A lone phenylalanine, set among leucines, an isoleucine and a methionine, marked the helical site on this target, an HPt domain-containing protein from Tepidimonas. Acidic and amide side chains accompanied that greasy patch. All structures and binding outcomes here were predicted by computer, and none was measured.

Target sequence: MTSPLINSANLDELLSLLGEEFRDIARLFVDQLQGELAGLRAARAAQDWTGLYRRAHALKGSSGNMGATALSESAARLERAAREGDLEGVEREMAAIEHLAPQTVQALQAGRYV

Starting minibinder, 65 residues: MMTPEELKAYKRKIISHYKEVAKKKAEEVEESVAEGDPKQAAKNAHQLSILHNAIQFLKDQLQSV

In silico complex, binder last:
Amino acid sequence: MTSPLINSANLDELLSLLGEEFRDIARLFVDQLQGELAGLRAARAAQDWTGLYRRAHALKGSSGNMGATALSESAARLERAAREGDLEGVEREMAAIEHLAPQTVQALQAGRYV
Amino acid sequence: MMTPEELKAYKRKIISHYKEVAKKKAEEVEESVAEGDPKQAAKNAHQLSILHNAIQFLKDQLQSV
């Protein structure tokens, strides 16, 4: 069972409630993703487990707040794996996030949220 | 195109606007409860929740700067 890439119902309601300015907010989220991925990669390469779960926590929050459900759930699993020393889980969720991030951007673009 | 200071001011303007929208939605939650319409109250509460999420995203953006 997998979560959707984005919660379109929530994003549609936000756009309706907040108007076109919401697209600027969604764009801010998209714009920060590459930096967040780079930060995760750097923390993993340095074996900085504290930095890794802190960055995973931040990605979980920003993704969740913007309705990027699959990305948020993978970030939550990465945060837990890093905190618990589950290296197999860290590798699995890092790879998942690398895959999910561009798909999430594509879904936001296809839905015209950005 | 925007300077960092202009972008920060823009984010603050948006937060203020979104808080006004959230305040009106919170009043609608109270009204739907008072009218005995639990389905509408649940819908209004959900909309309020996702408004708060968007506001929180923006607040976190300002703290990172």

The binder began with two helices on the site. From helix 1, I14, Y18 and V21 covered target L18 and I25. From helix 2, I50 and L51 lay along target N10 to L18, while F57 nestled among target I25, L28, S62, M66 and that phenylalanine, F29. Each mutant was built on the best design so far and compared with it.

A54K made the modelled interaction far weaker. This helix 2 alanine had just grazed target L14, L18, F22 and N65, and with lysine the binder could not be placed reliably. A long, charged side chain probably had no room in such a close, mostly nonpolar spot, and the alanine stayed.

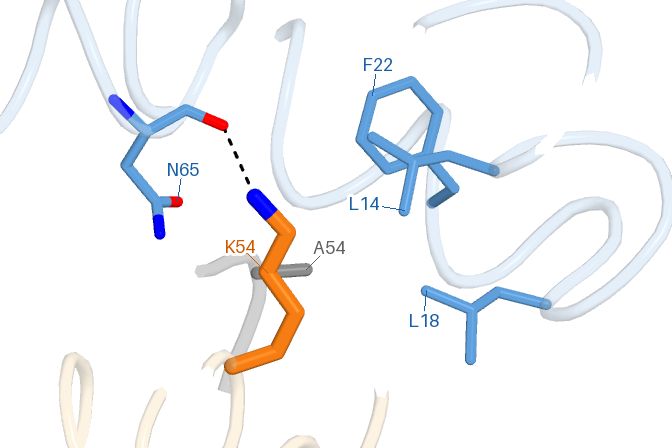
Binder A54K beside target L14, L18, F22 and N65, with the old side chain gray, the new one orange and target residues blue. Each close-up shows one of several predicted models, with close polar atoms joined by dashes; the description keeps to bonds found in a majority of the models.

K11I with I50L was predicted to boost binding, and both were carried forward. Binder position 11, in helix 1, still rested on target L28, and position 50, in helix 2, still met target N10, E13 and L14. Binder Q61 lost its hydrogen bond to target Q32. Isoleucine may have suited a leucine neighbor better than lysine did, or L50 may have fitted more snugly, but the contacts did not explain the gain.

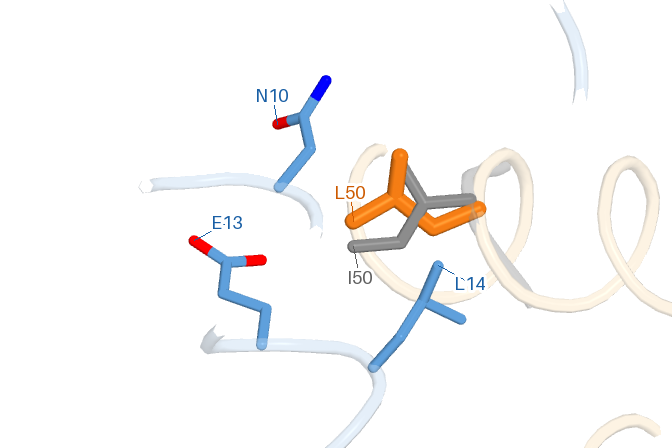
Binder I50L with target N10, E13 and L14.

With Q61L, the modelled interaction got stronger, and the mutation was kept. The glutamine, late in helix 2, had been only brushing target Q32, whereas leucine settled against target L28 and binder I11 lost its contact there. Trading an underused polar group for hydrophobic packing was the likely benefit.

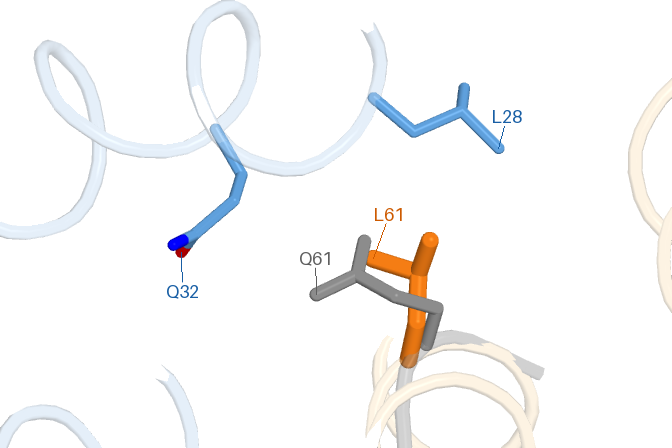
Binder Q61L with target L28 and Q32.

Combining K25N and L61E sharply diminished predicted binding, so neither was retained. Binder position 25, in helix 1, skimmed target L17 with either side chain. E61 gave up the packing on target L28 and hardly reached Q32. Elsewhere, binder I14 left target E21, and binder Y18 gained a hydrogen bond to the backbone of target F22. Replacing the leucine with a charge seemed the likelier cause, although the mutations were not tested separately.

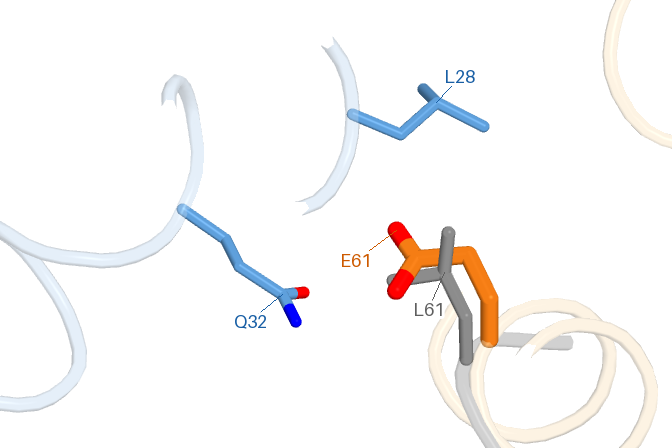
Binder L61E with target L28 and Q32.

The mutant carrying Q47R and L58Y had a much weaker modelled interaction and was dropped. In helix 2, Q47 had hydrogen-bonded to target E13 and leaned on L17, while L58 had covered target I25. No dependable bound structure emerged afterward. Either larger side chain could have crowded the interface, even though arginine near a glutamate looks attractive on paper.

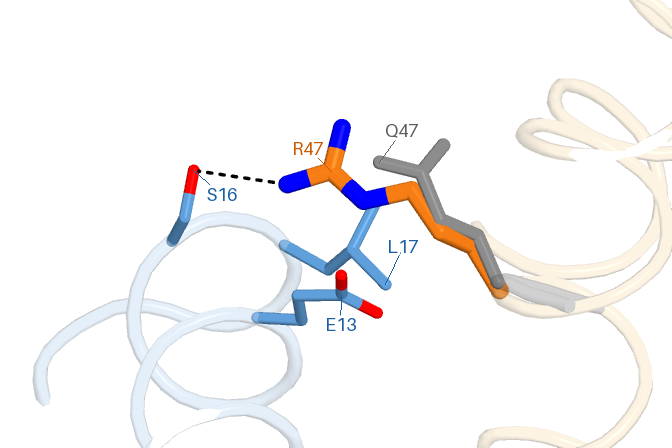
Binder Q47R with target E13, S16 and L17.

L50F plus N53S was predicted to diminish binding greatly, and the pair was set aside. Binder F50 kept target L14 but exchanged N10 and E13 for N65. One helical turn along, S53 made a backbone hydrogen bond to target N65, where the asparagine had packed. Binder F57 also lost touch with target F29, suggesting that the new ring, the smaller serine or both had shifted how helix 2 sat.

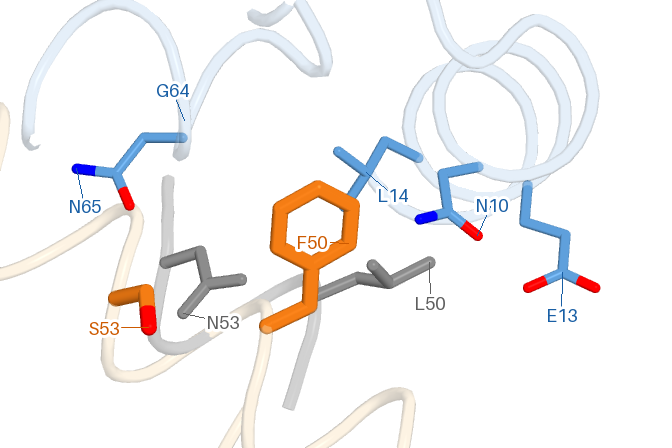
Binder L50F and N53S with target N10, E13, L14, G64 and N65.

When V21I and F57I came together, the modelled interaction became far weaker, and both were discarded. Binder position 21 still touched target L18. I57 held on to target I25 and M66 and reached N65, but lost L28, F29 and S62. New contacts from binder Y18 to target E21 and the F22 backbone, and from binder L61 to target Q32, did not compensate. A short, branched side chain plausibly could not span the pocket as the ring had, though V21I may have contributed.

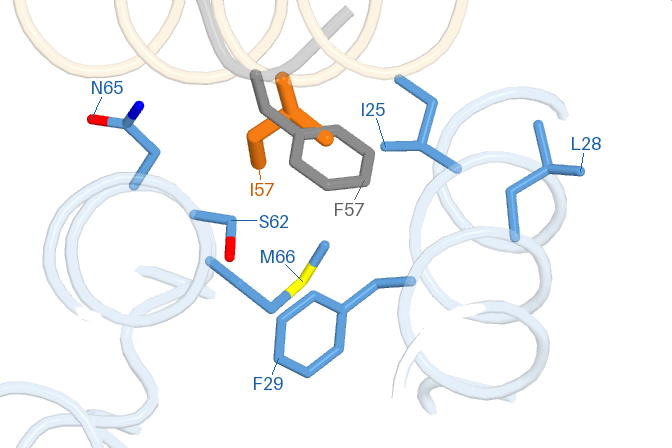
Binder F57I with target I25, L28, F29, S62, N65 and M66.

The binder mutation Y18L strengthened the modelled interaction and joined the best design so far. Leucine lay against target L18 and I25 just as tyrosine had, so the visible differences were elsewhere. Binder Y10 traded its hydrogen bond to target D24 for packing on L28, binder H17 met target E21, and binder L61 added target Q32. The smaller side chain may have let helix 1 settle more comfortably on the hydrophobic patch.

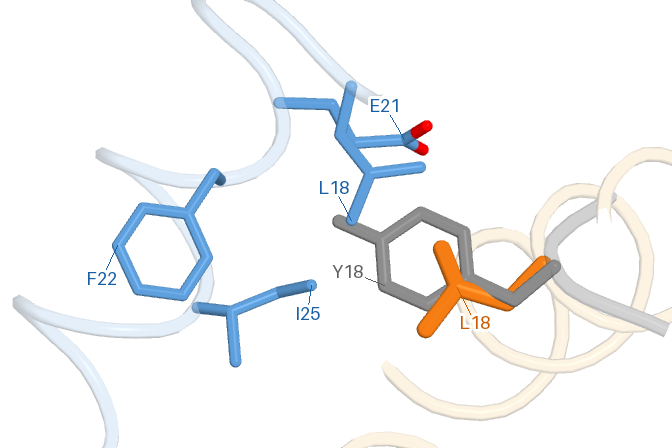
Binder Y18L with target L18, E21, F22 and I25.

H46N and Q63A, both in helix 2, left predicted binding about the same and were not adopted. The histidine's hydrogen bond to target N10 gave way to a glancing touch, and position 63 had no lasting contact in either form. That hydrogen bond apparently mattered little.

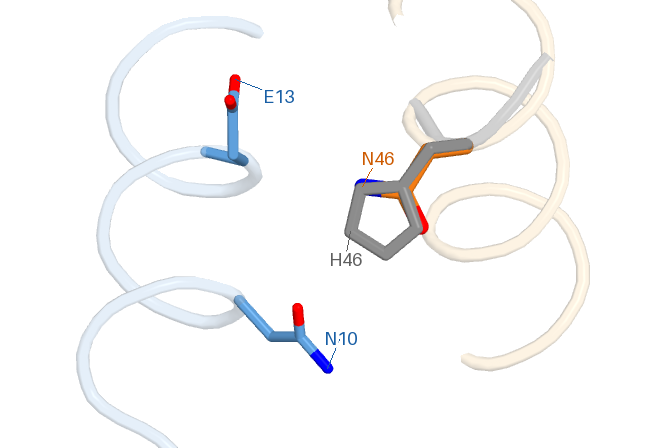
Binder H46N with target N10 and E13.

After L50K, the modelled interaction was much weaker, so leucine remained. The lysine looked well connected, with a salt bridge to target E13, a hydrogen bond to N10, and packing on N10 and L14. However, binder F57 and Y10 both came off target L28, Y10 returned to target D24, and binder H46 lost its bond to target N10. The new polar contacts probably could not repay the cost of partly burying a charge and disturbing the packing farther along.

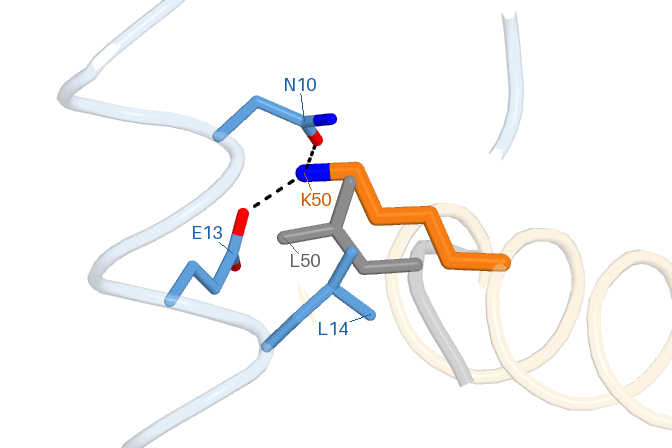
Binder L50K with target N10, E13 and L14.

Pairing L51R with F57L was predicted to diminish binding severely, and this mutant went no further. Binder L51 had lain on target L17 and L18, and F57 had filled the pocket by target F29. The mutant gave no trustworthy arrangement to inspect. A charge against leucines and an underfilled pocket were both reasonable suspects.

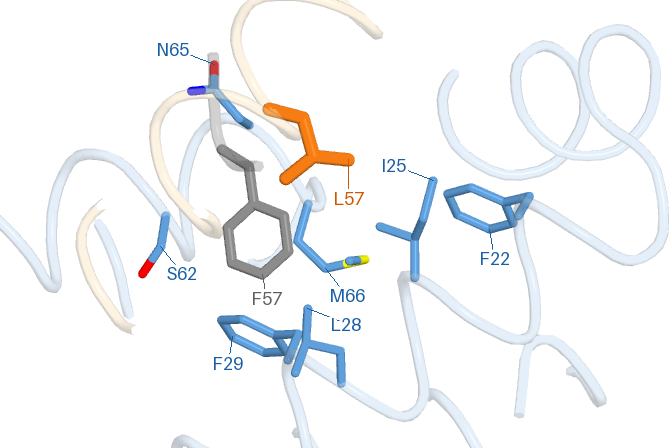
Binder F57L with target F22, I25, L28, F29, S62, N65 and M66.

M1S made no appreciable difference to predicted binding and was not kept. Neither residue, in the loop at the binder's N terminus, engaged the target consistently.

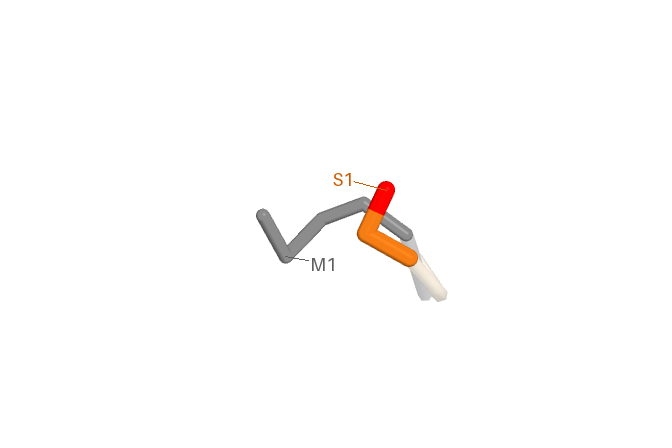
Binder M1S, with no target residue near enough to draw.

F57W together with L61F weakened the modelled interaction, so the best design so far stood. Binder W57 retained the phenylalanine's partners and added a hydrogen bond to target Q32. Binder F61 met target L28 and Q32 as leucine had, and binder Y10 regained its bond to target D24. These contacts did not account for the decline, though enlarged side chains a turn apart might have strained the fit.

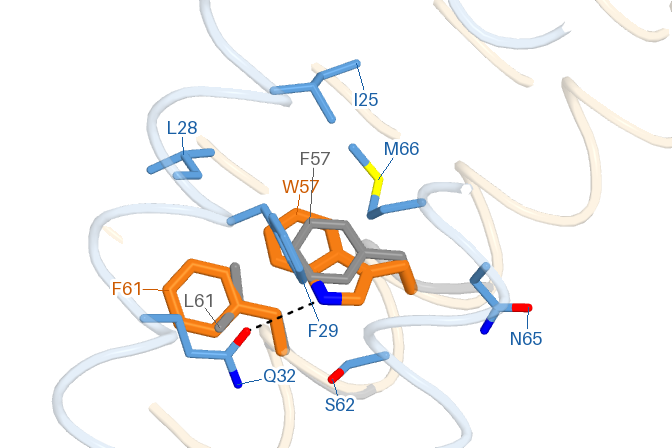
Binder F57W and L61F with target I25, L28, F29, Q32, S62, N65 and M66.

For Y10R with S16A, the modelled interaction held roughly steady, and neither helix 1 mutation was taken forward. Arginine formed a salt bridge to target D24 in place of the tyrosine's packing on L28, perhaps an even trade. Binder position 16 had no regular partner before or after.

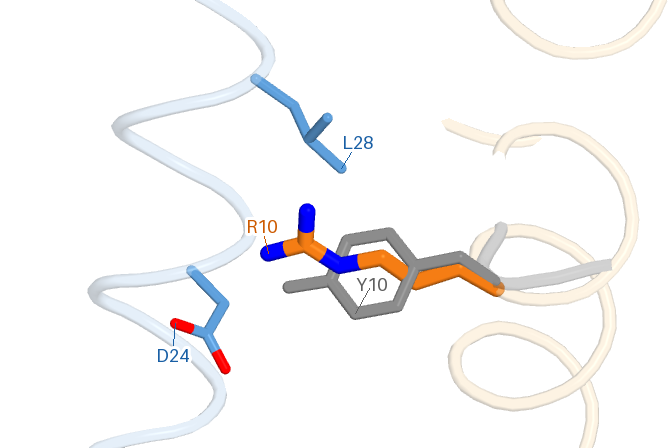
Binder Y10R with target D24 and L28.

Predicted binding was essentially unchanged by K13R, which was left out. The swap preserved the charge at a helix 1 position where neither side chain held on to the target.

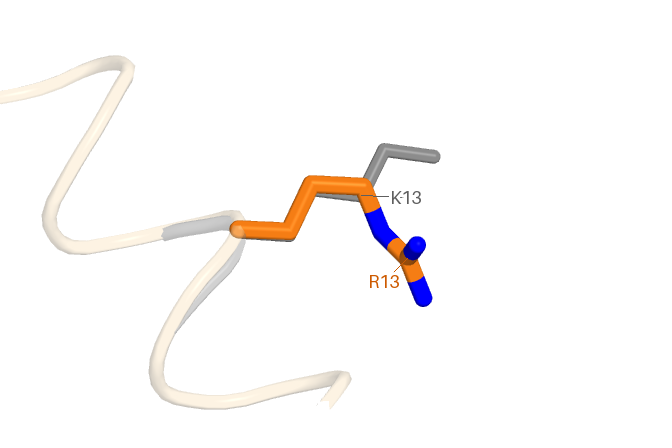
Binder K13R, with no target residue within drawing range.

K19Y left the modelled interaction about where it was and was also passed over. Like the lysine, the tyrosine found no stable target contact from this spot on helix 1, which presumably explained why so different a side chain did so little.

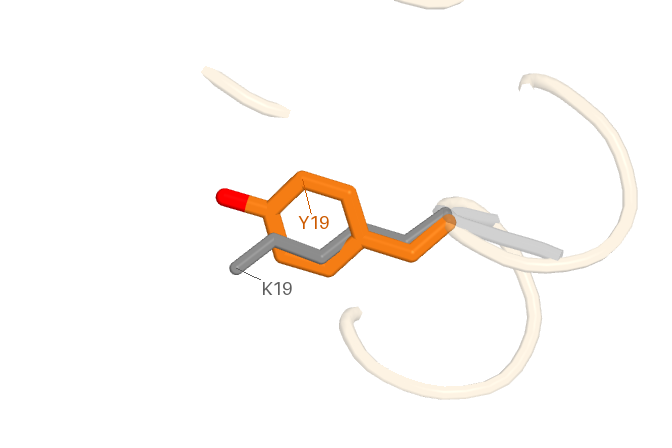
Binder K19Y, with no target residue close enough to show.

The best design overall carried K11I, Y18L, I50L and Q61L, and its modelled interaction was far stronger than that of the start, with a confidently predicted interface.

Its sequence: MMTPEELKAYIRKIISHLKEVAKKKAEEVEESVAEGDPKQAAKNAHQLSLLHNAIQFLKDLLQSV

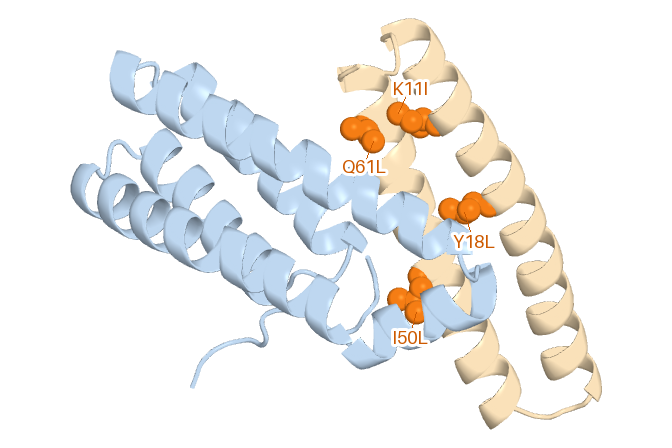
The whole final complex, with the target pale blue, the binder pale orange and the side chains that differ from the start as orange spheres.

For this target, the predictions favored a hydrophobic binder face with carefully sized side chains. Phenylalanine at binder position 57 filled the pocket around target F29, and every mutant that replaced it fared worse, although each carried a second mutation. Single mutations supported leucine at binder position 18, against target L18 and I25, and at 61, against target L28. Aliphatic binder residues I14, V21, L50, L51 and L58 completed the face, with a small alanine at 54 and the polar H17, Q47 and N53 meeting target E21, E13 and N65.

The predictions argued against lysine at binder positions 50 and 54 and, less directly, against charge at 47, 51 or 61 and larger aromatics at 50, 57, 58 or 61. Added hydrogen bonds or salt bridges did not guarantee better predicted binding, and mutations away from the interface hardly moved it.